The target is a CoA pyrophosphatase from Gammaproteobacteria.

Target sequence: MTMTDWEARLRRALADTSEQPPRPMARLELPLNMDKLLLTPALMKSLRPAAVLAPVIRRPGGLTLMFTVRADHLRSHKGQISFPGGRRDEGDASSAANALREAEEEVALPPASVEVIGYLDDYPTMTRYLVTPVVGIVSGEPPIHPCEDEVAEIFEVPLDYVLDLKNFERKLLSNEGLNVPFFEVNWGRHRIWGATAGMLWNFANKVAAV

Starting minibinder: DLEEILEFIFSEFADDDDDKGKFNTDDIAYLMKIFYGANSEFLDFLLKLLAKANSNDTITFEEFFEAFREYLR

The predicted pose of the binder on its target:
């Protein structure tokens, strides 16, 4: 599939997506009560809004998806792999504005280089965030780089690899009656899991459906 | 492995605006709702942690991890 064919497919997969309510919720393989709990309006109101940017980068060799590795001074979760993003603040007019602001702060990605093409389903985290993933195509090969204080590293994975359902591993963490299912995608030394892999699973399924 | 479960729970997007890696009693109560009905020591730990906390208290993820390790001993 060519880069032009991939972009057309992404646009078809996301054509009817919008950040406007009502927002669809990602189907998650989570501990027993997450899907039941998400049906209550009171619980949904308790979640803190956040956004991430899934930046699809045009490169000479094809489309890639960019990820960050969090800085080591985050003592509990060194080296966490995620999309650029963060909590919505009062100045953010939209989820897209939130995601673009965070991406500029974290990896120096100019907002003007990003075309927002759609949205993945909202992802409720175990840390009480409701994350809206914003998908954007990045043009002009901007000189992105990690912010010293927040991001230790950035890396890119071929889009056709990270959106291939066959590259997702279904895993289970178990300890004394506590069972936590999750997805994992591995690219070289990079282990993509947790919320990020869950968002990728949703993305890959939307693309596969078209 | 206990530490890997906790890493998974906190690998999901965390609030780091003011005090990185902190969460409050509402975050603990949310975890309890997620794991309600799971017959696990983790739920019992969360109940005990919440019973000690004041409504405005925060703890770091490292303090949480150490408290849970001690609870399991």

Nothing here is measured in a lab: every structure and every effect on binding is a computed prediction.

We begin with K20R+L31E+E41A+E62P. Compared with the parent, our best design so far, this candidate shows a large loss of predicted affinity. No reliable pose emerges, so we reason from the old contacts. Binder L31, in helix 2, rests against target M126, and glutamate would put a charge beside that greasy side chain. A proline could also strain helix 4.

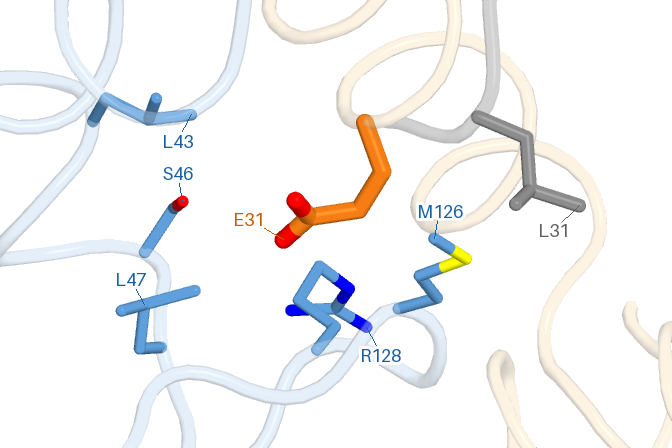
L31E, overlaid on the parent's pose near target M126 and R128, with the old side chain gray, the new one orange and target residues blue. In every panel, a dashed line is a polar contact in that particular model; some don't hold up in repeat predictions, and the text doesn't count them.

Here's the takeaway for F13N+Y36F: predicted binding deteriorates. Position 13 only grazes the target with either side chain. In a binder loop, Y36 hydrogen-bonds through its backbone to target N33, whereas F36 leans on target L178. Binder I34 also loses target N33 and L37, which may outweigh new salt bridges elsewhere.

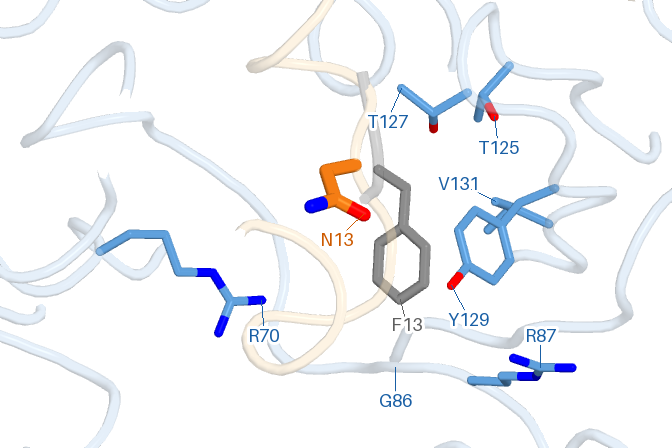
F13N beside target R70, T127 and Y129.

The binder bearing L2Y+F13K+D16V is predicted to stick better than the parent. At the start of helix 1, the larger Y2 lies against target N175, which leucine only brushed. K13 remains marginal, and V16, like the aspartate before it, finds no lasting partner. Binder S11 and D17 pick up target Q80 and Y129, so the benefit may be partly indirect. All three replacements carry forward.

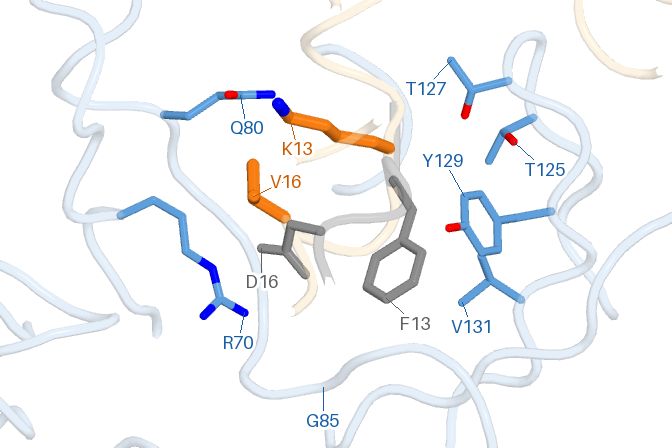
F13K+D16V near target R70, T127, Y129 and V131.

The E12A+D17E+K33L variant falls far short of the parent in modelled binding, and it cannot be placed with confidence. In the parent, E12 of helix 1 hydrogen-bonds to target Y123 and the backbone of M126, which alanine's side chain cannot do. Binder D17's salt bridge to target R87 and K33's packing on target L37 and L43 are also at stake.

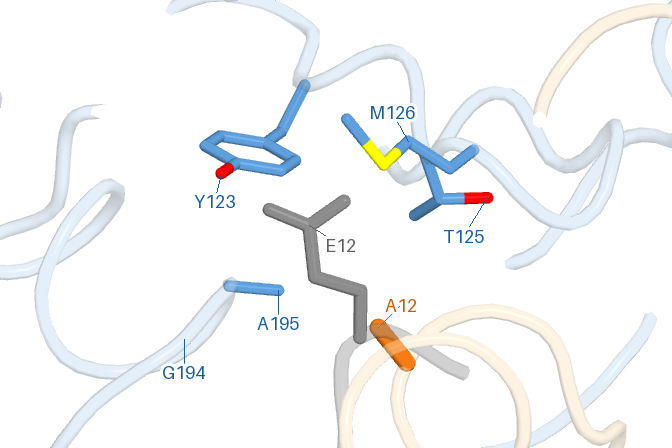
E12A, overlaid on the parent's pose by target Y123, T125 and M126.

Relative to the parent, the binder carrying F10Y+A14I+D15M+I34L gains predicted affinity. In helix 1, Y10 reaches target D72, L74 and Q80, with a hydrogen bond to D72, and I14 settles against target R70 and Q80. Position 15 gives up a salt bridge to target R70 for a backbone hydrogen bond, while its methionine nestles against target S82, A195 and M199. Burying more nonpolar surface plausibly pays for the contacts that binder position 34 loses with target L32, N33 and L37. This becomes the parent.

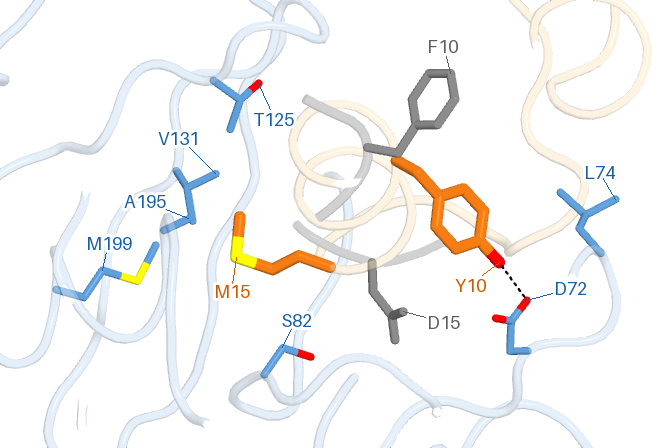
D15M+F10Y among target D72, L74, S82, A195 and M199.

For M15H+K33Q+L34T+Y36E, the message is that predicted binding deteriorates sharply. H15 keeps none of methionine's contacts, suggesting that a stiff, polar ring suits this site poorly. Binder Q33 gains target L37, but the smaller T34 lets go of target M126, and E36 loses the hydrogen bond to target N33. The whole pose shifts.

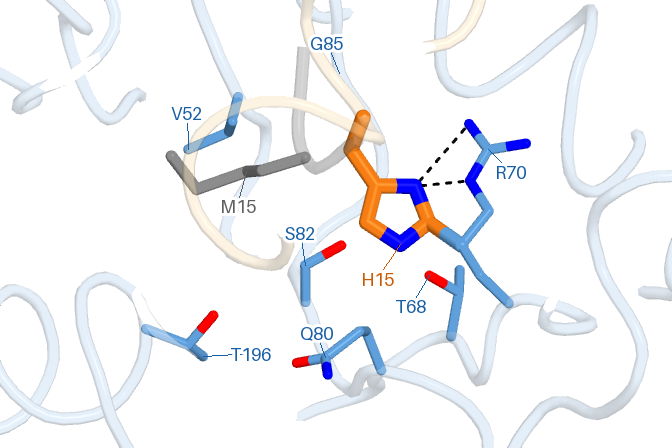
M15H near target V52, R70 and S82.

With I28F+A38P, the binder is expected to hold on less well than the parent. Position 28 in helix 2 has no regular target partner either way, and proline removes the loop's faint touch on target E176, G177 and L178. Farther off, binder Y10 loses target D72. The local contacts explain little here.

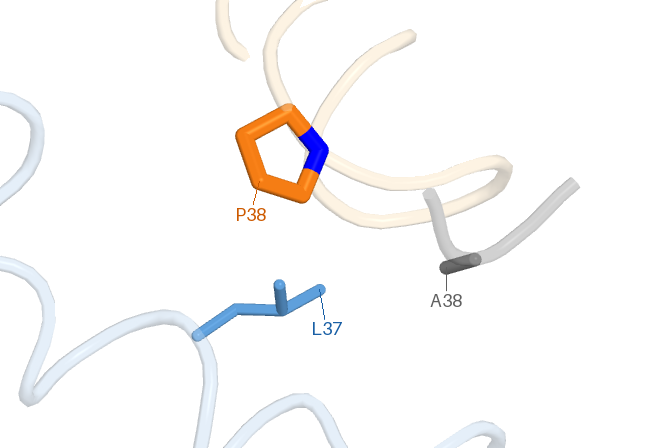
A38P near target L37, with the old binder overlaid on the new pose.

The modelled binding of F8Y+E62D roughly parallels the parent's. In helix 1, Y8 keeps phenylalanine's neighbors, including target M126, L173, V180, F182 and W193, so this hydrophobic patch seems to tolerate a hydroxyl. D62 in helix 4 comes to rest on target L74, with no evident benefit. We keep the parent.

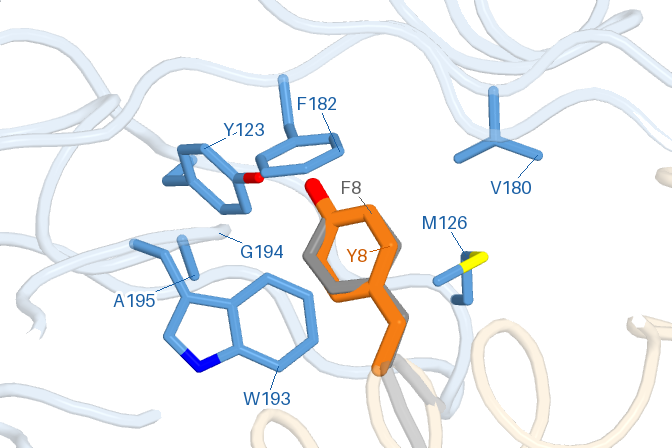
F8Y against target M126, V180, F182 and W193.

Against the parent, E3Q+Y10K+E12Y+D17V shows a steep drop in predicted affinity. No trustworthy pose results. Binder E3 has no steady partner to lose, but the other replacements remove Y10's ring from target L74 and Q80, E12's carboxylate from beside target Y123 and M126, and D17's hydrogen-bonding group from target Y129. Any of these could matter.

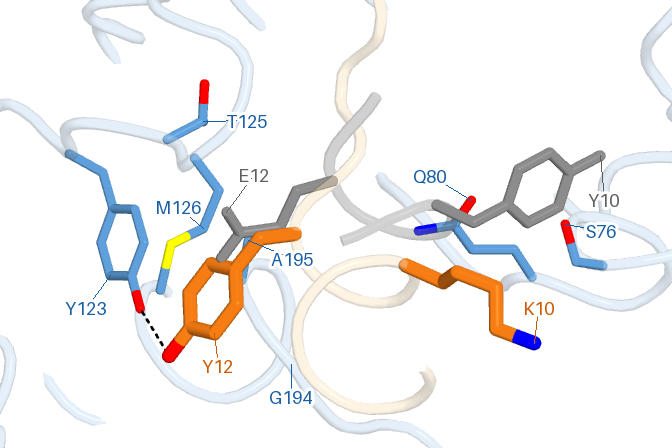
E12Y+Y10K near target Q80, Y123, T125 and M126.

The verdict on D1T+S11T+V16I+N39F is that computed binding weakens. By now binder V16 sits against target A50, G86, Y129 and V131, with a backbone hydrogen bond to R87, and isoleucine preserves all that. T1 stays peripheral, and T11 adds target W193. In the loop, F39 trades hydrogen bonds to the backbone of target N175 and E176 for packing. That trade may be costly, as may binder I5 and Y10 losing contacts.

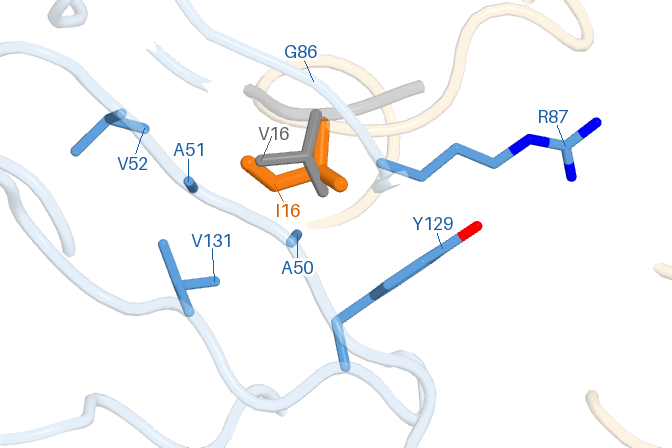
V16I among target A50, G86, R87, Y129 and V131.

The binder bearing I5K+E12D+D27E is predicted to stick far worse than the parent, and its placement is uncertain. Lysine brings a charge to where binder I5 meets target L173 and L178. The acidic replacements keep their charge but alter their reach, which could upset binder E12's hydrogen bonds or D27's salt bridges to target R48 and R128.

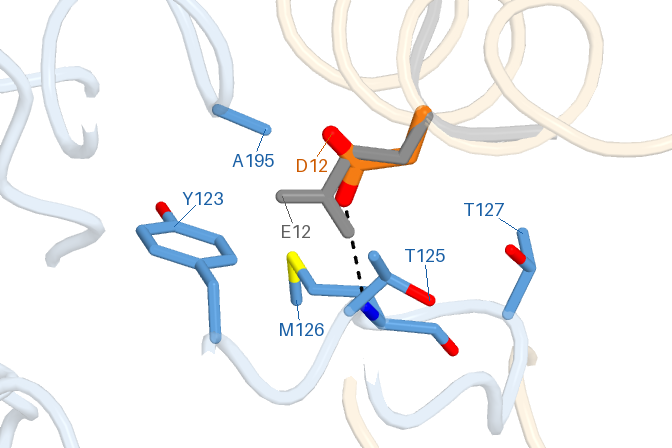
E12D beside target Y123, T125 and M126.

In predicted binding, E12F+N24D+Y30H+F35L badly underperforms the parent. With no dependable pose, we look at what is removed. Binder N24 only skims target R128, but E12's hydrogen-bonding group goes, and helix 2 has its aromatic residues trimmed: Y30, which lies on target L43, L47, M126 and R128, and F35, on target M126 and L178.

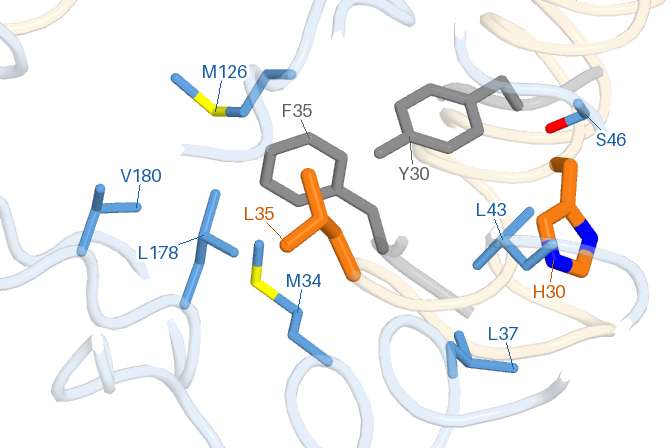
Y30H+F35L, overlaid on the parent's pose near target L43, M126 and L178.

Next to the parent, the binder carrying E3D+L31V+L34I suffers a large loss of modelled affinity. Position 3 stays clear of the target. The shorter V31 scarcely reaches target M126, while I34 keeps target M34 and M126 and adds L38. Weaker packing around M126 may contribute, as may the lower helix propensity of valine and isoleucine, but the contacts hardly account for so large a drop.

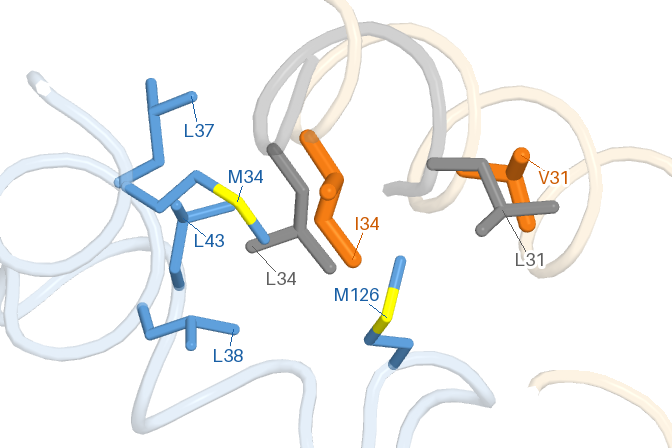
L34I+L31V beside target M34, L38 and M126.

Here's the takeaway for D27F+A38M+R69L: predicted binding deteriorates greatly. Binder D27 in helix 2 pairs with target R48 and R128, whereas phenylalanine merely leans on target T127. Binder M38 gains target L178, and L69 removes a positive charge near target R75, yet neither rescues the candidate. The lost salt bridges are the likeliest cause.

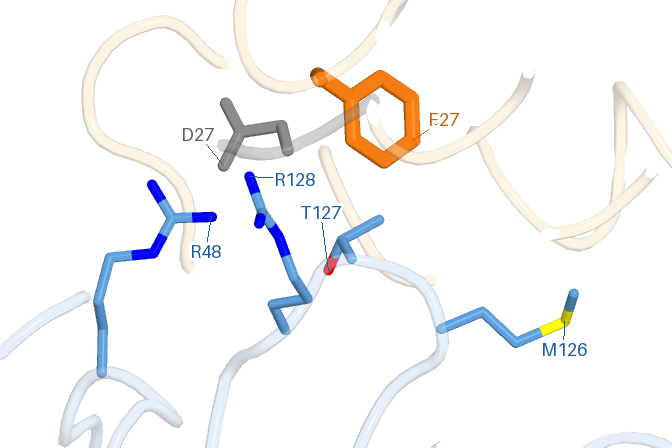
D27F near target R48, T127 and R128.

With I5L+F8M, the binder is expected to grip the target better than the parent does, even though contacts are lost. L5 keeps target L173 but leaves L178. M8 stays on target M126, V180, F182 and W193 while releasing L173 and G194. Binder E12 now packs against target M126 and keeps its hydrogen bond to that backbone, but loses the one to Y123. Perhaps the flexible methionine lets helix 1 seat more comfortably. Both replacements carry forward.

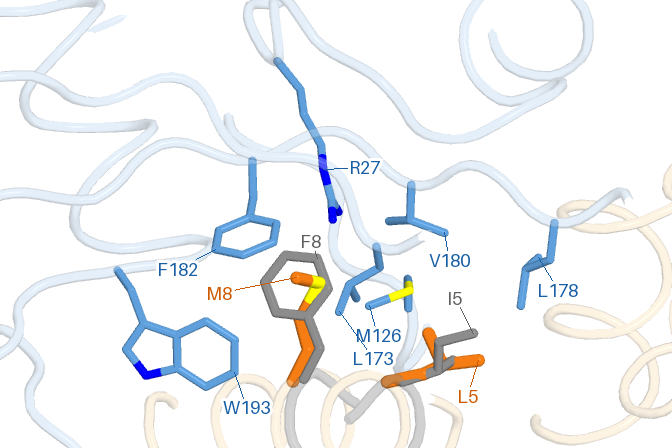
F8M+I5L against target M126, L173, V180, F182 and W193.

The D1G+Y2E+E12K+R69F variant trails the parent by a wide margin in computed binding. It yields no convincing pose. Binder positions 1 and 69 have little contact to lose, but E2 takes the ring away from target N175 and L178. K12 reverses the charge facing the backbone of target M126, offering a hydrogen-bond donor where glutamate offers an acceptor.

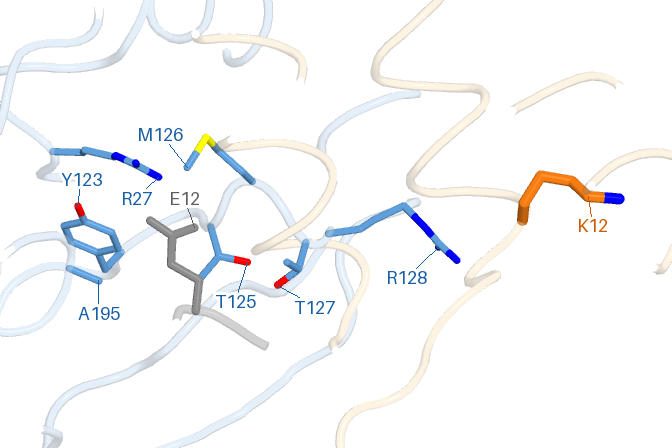
E12K, overlaid on the parent's pose by target T125, M126 and A195.

Compared with the parent, M8F+E12L+M15Q+E62D shows a major loss of predicted affinity. Binder F8 returns to its hydrophobic patch, and D62 loosens from target L74. L12 still packs on target T125, M126 and A195 but lacks the hydrogen bond, hinting that filling the space is not enough. The polar Q15 touches target R70 but abandons V52, S82, A195 and M199.

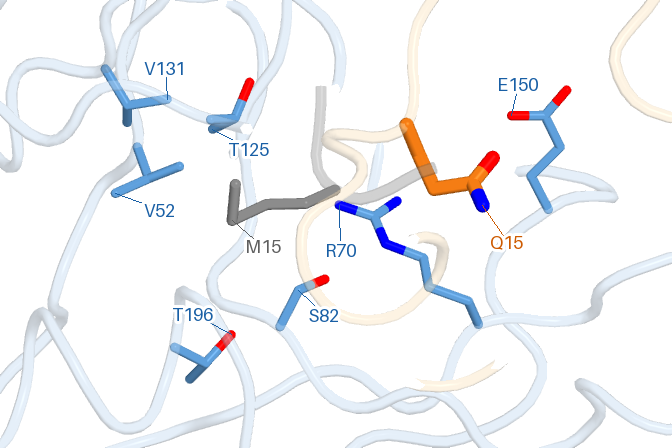
M15Q near target V52, R70 and S82.

For D1G+E4Q+I14A+Y30F, the upshot is that predicted binding deteriorates. Position 1 stays peripheral. Binder Q4 loses the salt bridge to target R191 and the packing on W193, and A14 is too short to keep isoleucine's hold on target R70 and Q80. Without a hydroxyl, F30 loses the hydrogen bond to the backbone of target T125. Each loss could contribute.

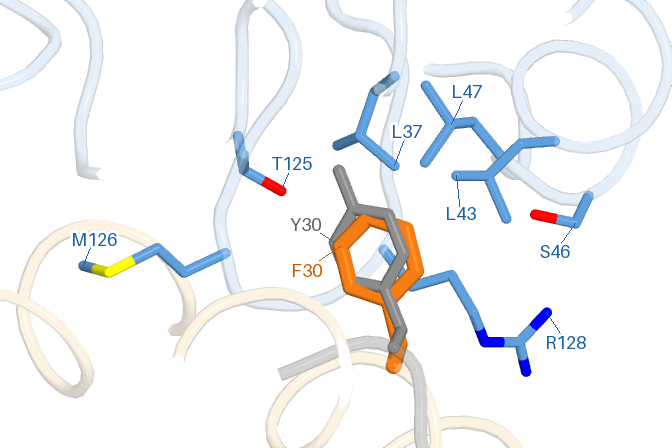
Y30F among target L43, L47, T125, M126 and R128.

The best design overall is the one reached with I5L+F8M, which also inherits L2Y+F13K+D16V and F10Y+A14I+D15M+I34L. It is predicted to bind far better than the starting design, with a confidently modelled interface.

Final sequence: DYEELLEMIYSEKIMVDDDKGKFNTDDIAYLMKLFYGANSEFLDFLLKLLAKANSNDTITFEEFFEAFREYLR

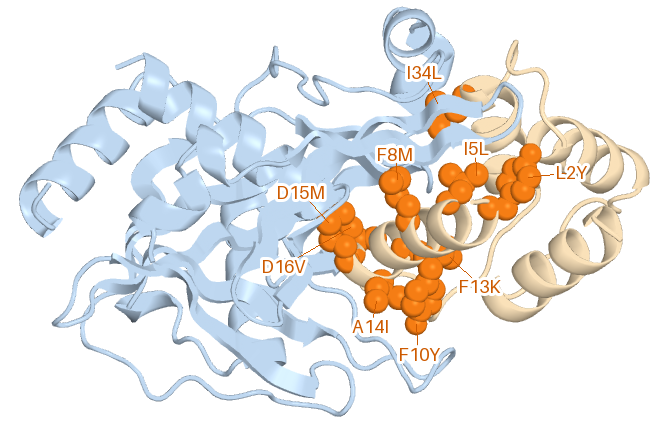
The final complex, with the target pale blue, the binder pale orange and side chains that differ from the start as orange spheres.

So what does this target want? Replacements always come in groups here, so each preference is an inference. The predictions favor nonpolar side chains gathered around target M126: methionine at binder position 8, which also meets target V180, F182 and W193, leucines at 31 and 34, and phenylalanine at 35. Along helix 1, they favor Y2 by target N175, L5 on target L173, Y10 and I14 by target Q80, M15 against target V52, A195 and M199, and V16 against target Y129 and V131.

They also favor well-placed polar anchors: binder E12 and Y30 hydrogen-bonding to the target backbone at M126 and T125, D27 pairing with target R48 and R128, and E4 with target R191. Every candidate that replaces E12 or D27 is predicted to bind far worse, even when the charge is kept. The changes to avoid, on these predictions, are altering those anchors, shortening position 31, and putting polar or charged groups at positions 5, 15, 31 or 34.